The target is a response regulator from Alphaproteobacteria.

Target sequence: MTDVLSGRRILVVEDESLVAMLLETVLGDMGCDVVGPVSNIGDGLSAVAGEAALDAALLDVNVAGQEVFPIAEALQARGVPFVFSTGYGESGLPEHWRGHPTVQKPFTDTAIRDALMVAMDIRTA

Starting nanobody, numbered sequentially along the chain: QLQLVESGGGLVQAGGSMRLSCAASRNIRGYVVGWHRQAPGKQRELVAKILGGVTDYADSVKGRFTISRDNTKNTVYLQMNSLKVEDTAVYYCAAVNSLDFRTYWGQGTQVTVSS

Co-folded model of the target and the binder:
């Protein structure tokens, strides 16, 4: 069955190599094209600036000891939807990002799919 | 919840071979499994990872190390050939699945390569 996310280009920002590999496989099984994964803020900013087509992004809030929010701001400026991935509750987000589509660890592949659909404003029939 | 137990470490002469095992407490089908190592005074680094039939390796071990898995035994192996003194480290097994995207770690096994 073709997934509703099939053909979508998803930027992944994640510094844990095993998690990044799993995310590629999970999103690939949904039919997505993964951009990256990138493991640091600088490469993430370069990807947002350089990729002609991005449908969404999945952003780990803490990447290599740095917070992901510069990448979130760049995506917002381009009008690209995104989902935060966090290992520590809502208090890890600045107030103006609270309420934004987020998956909190531990999470499932279904939670990632649903959060991306919400961020991209995709409705199920 | 998932427990990982490494074994097979020890003392080996440079140029020698050694196989590490990572036994899982439950079925690890669908997990990404990897070996990491930490040498004295250095940060922990990825050595090899496997998901299904797909493998990937750090440049420093390509051609010398092979990761493999036996799903019937819930075990992942690291075959280490042509060992060098700089391979001396504590080797850790790690795993993550799509049910929680949480990384589970073993306690590590020491590998010491003597010249």

All structures and effects described here are computed predictions, not experimental measurements.

The binder's Asp56, in CDR2, has no steady contact with the target. What does p.Asp56Tyr do?

It is predicted to be neutral, so the starting design stays. Tyrosine makes no lasting contact either, which probably explains why the added ring gains nothing.

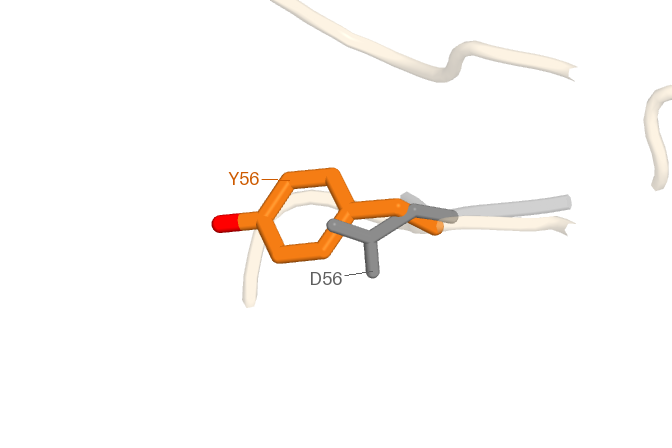
Close-up of p.Asp56Tyr, with the old side chain gray and the new one orange; target residues, blue when shown, are too distant to appear. Dashes in these pictures mark polar contacts in a single prediction; a bond that most other predictions lack is treated as absent in the text.

Arg29, in the binder's CDR1, also lacks a stable partner on the target. How does p.Arg29Ile fare?

Predicted binding is about the same, and Arg29 remains. Isoleucine does not engage the target, so losing the charge seems to matter little.

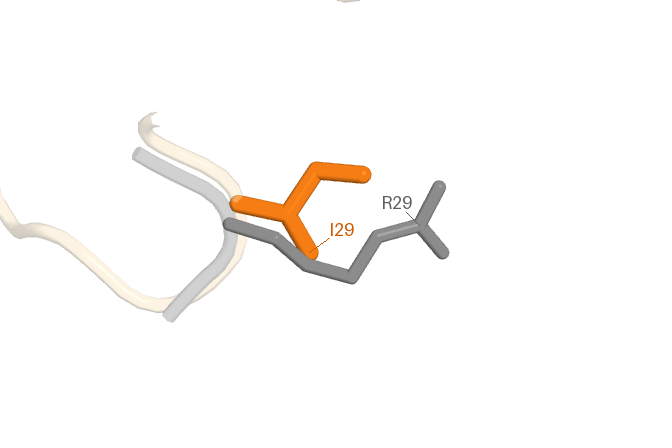
Close-up of p.Arg29Ile, with no target residue near enough to draw.

What follows from p.Gly53Glu, at a CDR2 glycine that has no consistent target contact?

The binder is predicted to bind more tightly and becomes the best design so far. Glu53 finds no steady partner either, so the contacts do not explain the gain.

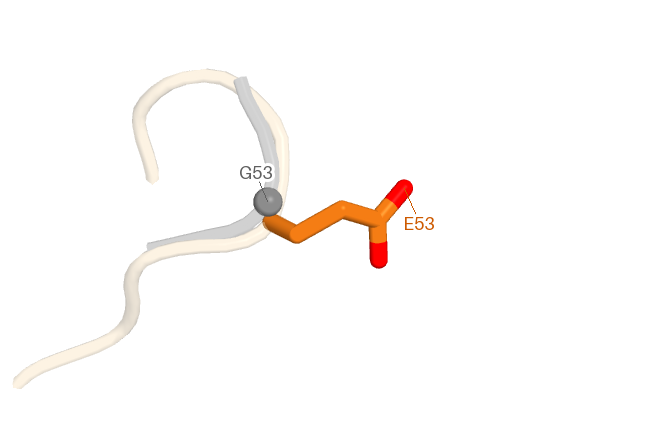
Close-up of p.Gly53Glu, with no target residue in range.

In CDR3, the binder's Leu99 only grazes the target's Phe107 and Thr108. What is the effect of p.Leu99Asp?

The predicted effect is positive, and Asp99 is carried forward alongside Glu53. Aspartate grazes the same residues, while the binder's Phe101 gains packing against the target's Val26 and Asp109. A small polar residue may suit this lightly engaged position and help the loop settle.

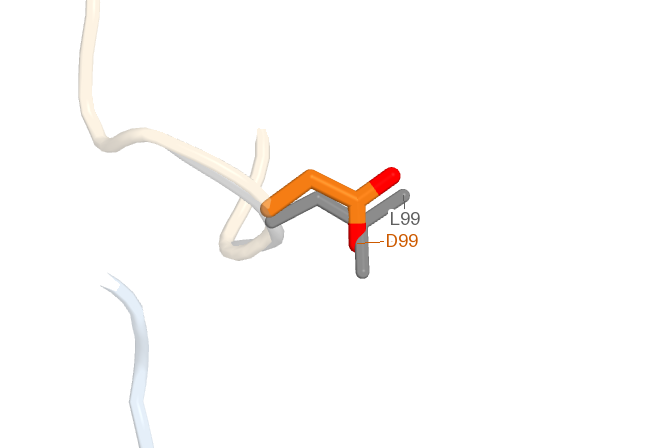
Close-up of p.Leu99Asp, with no target residue close enough to show.

The binder's Thr103, in CDR3, forms a hydrogen bond with the target's Glu16. How does p.Thr103Arg compare with the best design so far?

Predicted binding is much weaker, so Thr103 stays. Arginine packs against Glu16 and forms a salt bridge with it, but the binder's Phe101 loses contact with the target's Val26 and Asp109. Fitting in the long side chain may disturb the loop more than the charge pairing can repay.

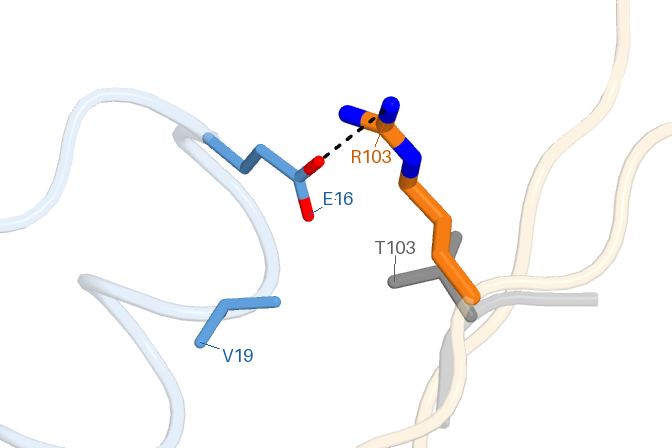
Close-up of p.Thr103Arg with the target's Glu16 and Val19.

With Glu53 and Asp99 in place, the binder's Asp56 still has no steady target contact. What does p.Asp56Tyr do in this setting?

It is predicted to be deleterious and is dropped. Tyr56 remains unengaged, although the binder's Lys49 gains a hydrogen bond to the backbone of the target's Ser17. These contacts do not account for the loss, but a change's effect can evidently depend on the surrounding sequence.

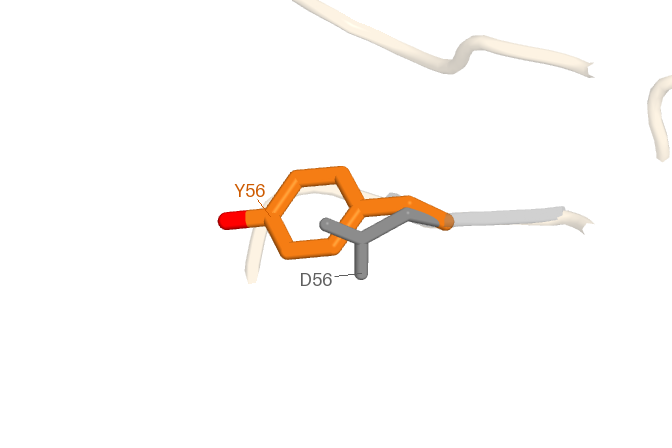
Close-up of p.Asp56Tyr, with the target too distant to draw.

Val96, in the binder's CDR3, rests against Leu18, Val19 and Leu22 on a target helix. What happens with p.Val96Ala?

This variant is predicted to bind more weakly, and valine is retained. Alanine merely brushes Leu18 and Leu22. The binder's Phe101 picks up the target's Val19, but hydrogen bonds from binder Lys49 to target Ser17 and from binder Ser98 to target Asp109 disappear. A methyl group is probably too small to fill this hydrophobic spot.

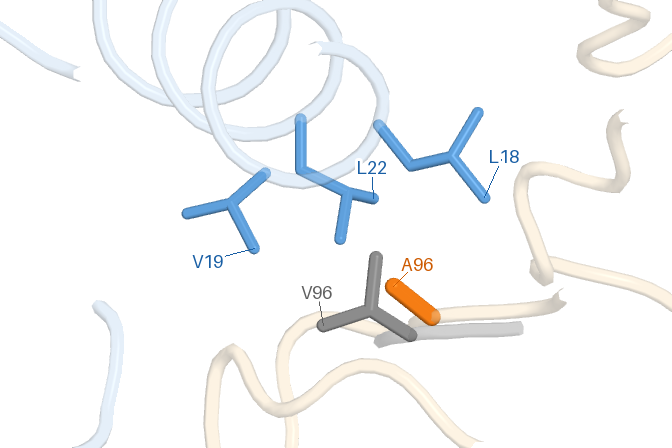
Close-up of p.Val96Ala with the target's Leu18, Val19 and Leu22.

The binder's Asp99 lightly touches the target's Phe107 and Thr108. How does p.Asp99Tyr turn out?

The predicted effect is strongly negative, so Asp99 stays. Tyrosine touches those residues just as lightly, while binder Ser98 stops packing against target Asp109, and binder Phe101 against target Val26 and Thr108. Since aspartate outperforms both leucine and tyrosine, bulkier, less polar residues may unsettle their neighbours here.

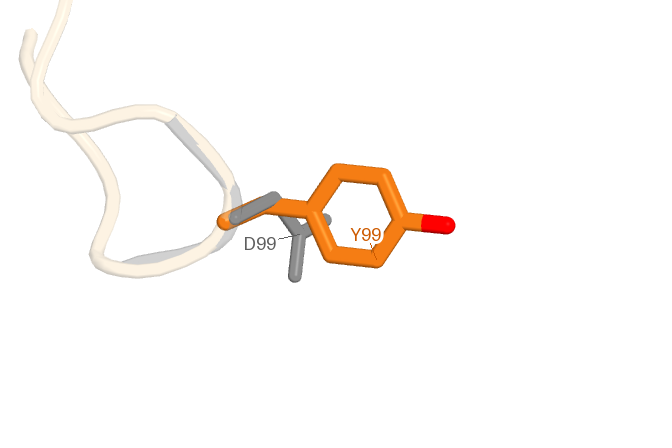
Close-up of p.Asp99Tyr, with no target residue in drawing range.

Ile50, in the binder's CDR2, makes only glancing contact with the target's Met21. What comes of p.Ile50Thr?

Predicted binding is essentially unchanged, and the change is not kept. Threonine also just brushes Met21, suggesting that neither side chain contributes much to the interface.

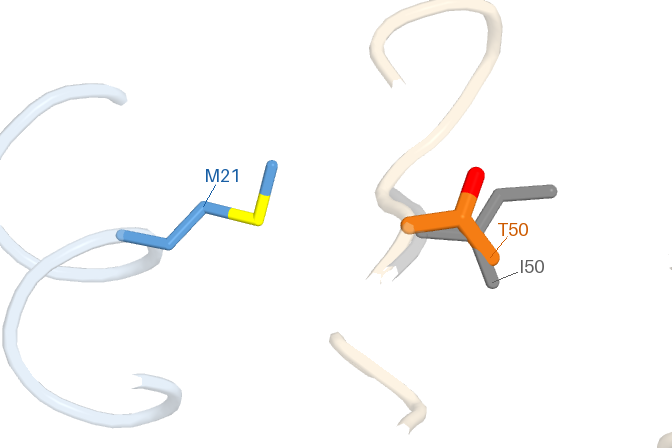
Close-up of p.Ile50Thr with the target's Met21.

What about p.Gly30Asn, where the binder's CDR1 glycine skims the target's Leu22?

The change is predicted to be neutral, leaving Gly30 in place. Asparagine has no lasting target contact, so the faint touch it gives up was probably unimportant.

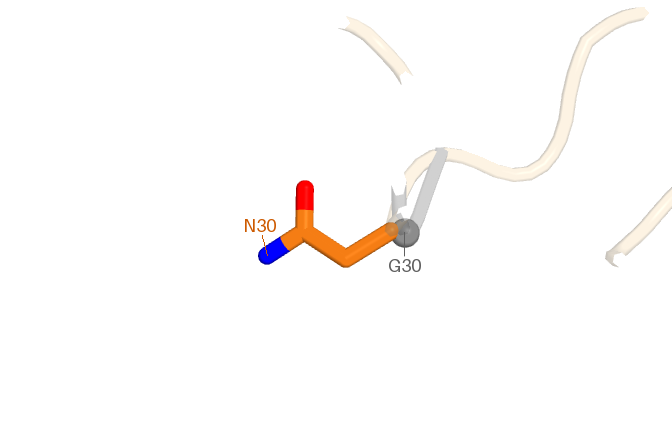
Close-up of p.Gly30Asn, with no target residue near enough to show.

The binder's Arg102, in CDR3, holds no steady contact with the target. What does p.Arg102Ile do?

Predicted binding is stronger, and Ile102 joins Glu53 and Asp99 in the best design so far. Isoleucine packs against the target's Pro106, although the binder's Phe101 loses the target's Val26. Covering the nonpolar proline ring plausibly outweighs that loss.

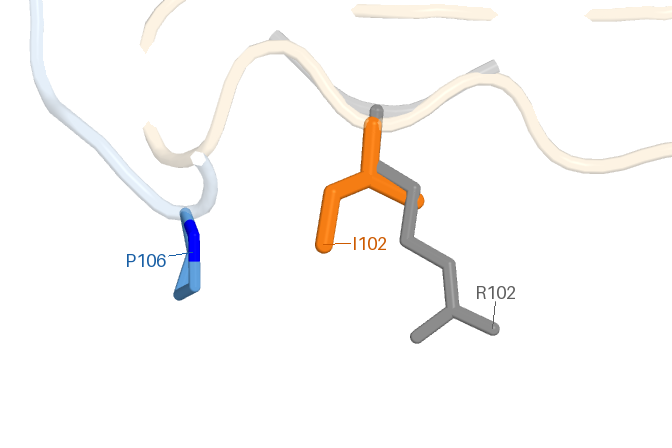
Close-up of p.Arg102Ile with the target's Pro106.

The binder's Phe101, in CDR3, sits among the target's Leu22, Leu23, Phe107, Thr108 and Ile112. How does p.Phe101Glu fare?

The variant is predicted to bind far more weakly and is discarded. The binder adopts a different pose, with Glu101 packing against the target's Asn62 and Ala64, hydrogen bonding to the backbone of Ala64 and Gly65, and lying near the like-charged Asp15. The original, largely hydrophobic pocket probably cannot accept a carboxylate in place of an aromatic ring.

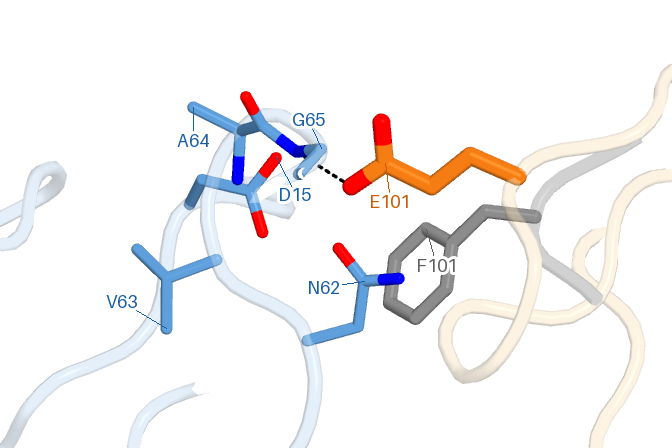
Close-up of p.Phe101Glu, with the old binder laid onto the new pose, beside the target's Asp15, Asn62, Val63, Ala64 and Gly65.

The binder's Val96 still lies against the target's Leu18, Val19 and Leu22. What is the effect of p.Val96Met?

It is predicted to be strongly deleterious, so Val96 remains. Methionine reaches the same residues, and binder Leu51 and Phe101 gain target Leu22 and Val19, respectively. However, binder Leu46, Asp100 and Phe101 lose their respective packing against target Ser17, Pro106 and Thr108. Together with the alanine result, this suggests a space sized for valine, where a longer side chain shifts the interface.

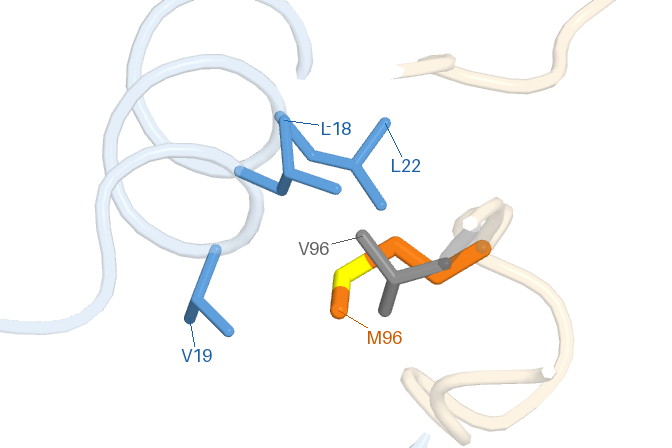
Close-up of p.Val96Met with the target's Leu18, Val19 and Leu22.

Asp100, in the binder's CDR3, leans on the target's Pro106 and shares a backbone hydrogen bond with its Phe107. What follows from p.Asp100Leu?

Predicted binding is far weaker, and Asp100 is kept. Leucine still meets Pro106, but the backbone bond is gone. Binder Lys49 gains a hydrogen bond to the backbone of target Ser17, and binder Ser98 gains packing against target Leu22. Aspartate may support the loop shape that lets the backbones pair.

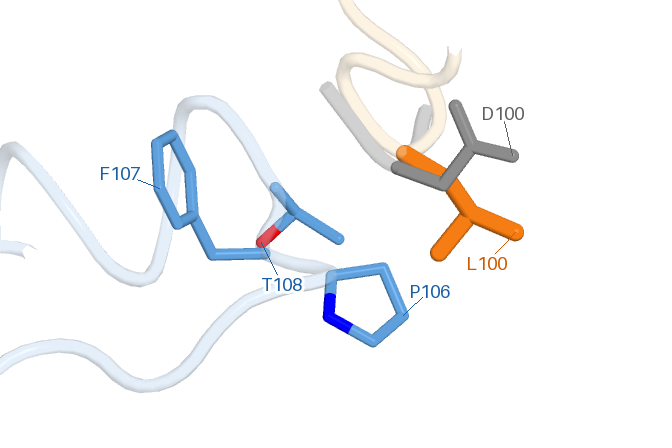
Close-up of p.Asp100Leu with the target's Pro106, Phe107 and Thr108.

The binder's Ser98, in CDR3, packs against the target's Asp109, and their backbones are hydrogen bonded. How does p.Ser98Leu turn out?

The predicted effect is large and negative, so serine stays. Leucine keeps the packing but loses the hydrogen bond. Its bulk may prevent the backbones from approaching closely enough.

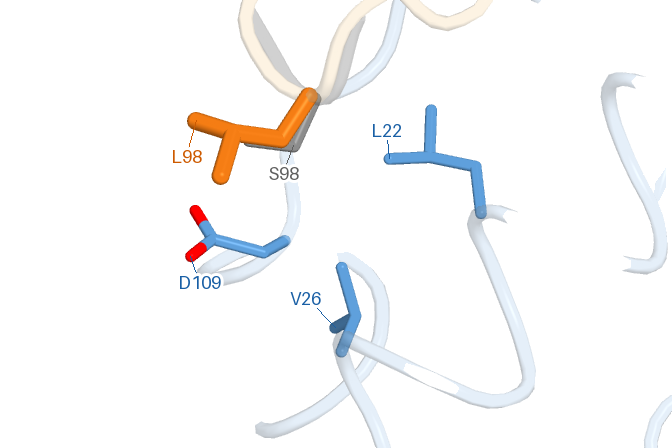
Close-up of p.Ser98Leu with the target's Leu22, Val26 and Asp109.

In CDR2, the binder's Leu51 contacts Met21 and Thr25 on the target helix. What happens with p.Leu51Val?

The variant is predicted to bind about as tightly, and Leu51 is retained. The shorter valine reaches Met21 but not Thr25, suggesting that the Thr25 contact is dispensable.

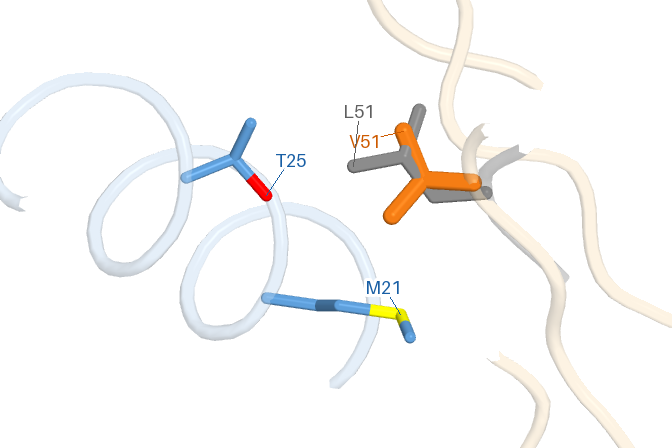
Close-up of p.Leu51Val with the target's Met21 and Thr25.

The binder's Gly30 still skims the target's Leu22. What does p.Gly30Asn do now that Ile102 is present?

Again it is predicted to be neutral and is not adopted. Asn30 has no stable target contact, consistent with a position at the margin of the interface.

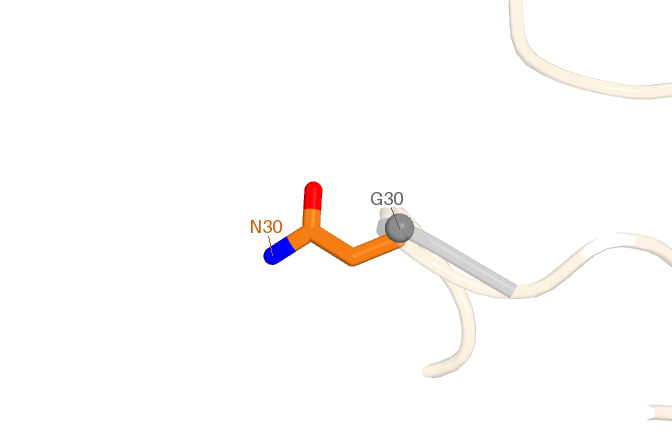
Close-up of p.Gly30Asn, with no target residue close enough to draw.

The best design overall carries p.Gly53Glu, p.Leu99Asp and p.Arg102Ile. It is predicted to bind far more tightly than the starting nanobody, and its interface is modelled with confidence.

Final sequence: QLQLVESGGGLVQAGGSMRLSCAASRNIRGYVVGWHRQAPGKQRELVAKILGEVTDYADSVKGRFTISRDNTKNTVYLQMNSLKVEDTAVYYCAAVNSDDFITYWGQGTQVTVSS

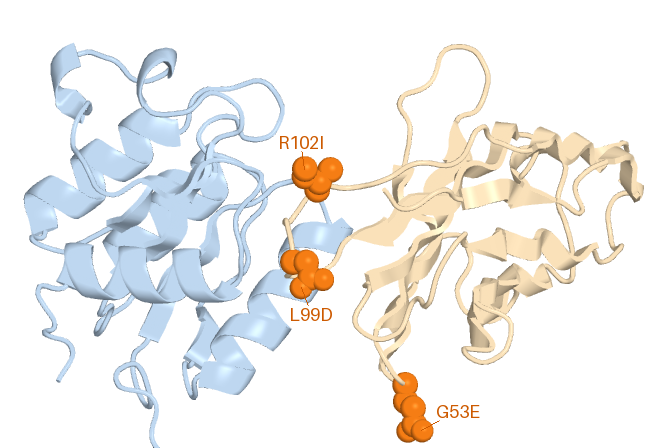
The whole final complex, with the target pale blue, the binder pale orange and the side chains that differ from the start as orange spheres.

For this target, the predictions favor a binder that covers the hydrophobic helix face around Leu18, Met21 and Leu22 and pairs with the backbone at Phe107 and Asp109. The binder's Val32, His36, Leu46, Lys49, Leu51 and Val54 line the helix, with valine tolerated at 51. The largest predicted effects lie in CDR3, where the preference is for a compact, branched valine at 96, an aromatic Phe101 in the hydrophobic pocket, and a nonpolar Ile102 against the target's Pro106. Small polar residues suit the positions around them: Ser98 and Asp100 for backbone pairing, Asp99 between them, and Thr103 facing the target's Glu16. The binder's Glu53 is also favored, for no reason visible in the contacts.

The predictions argue against a negative charge at binder position 101, a smaller or longer side chain at 96, bulky replacements at 98, 99 and 100, and arginine at 103 despite its salt bridge. Tyrosine at 56 is neutral at best, and the changes tried at 29, 30 and 50 offer no predicted gain.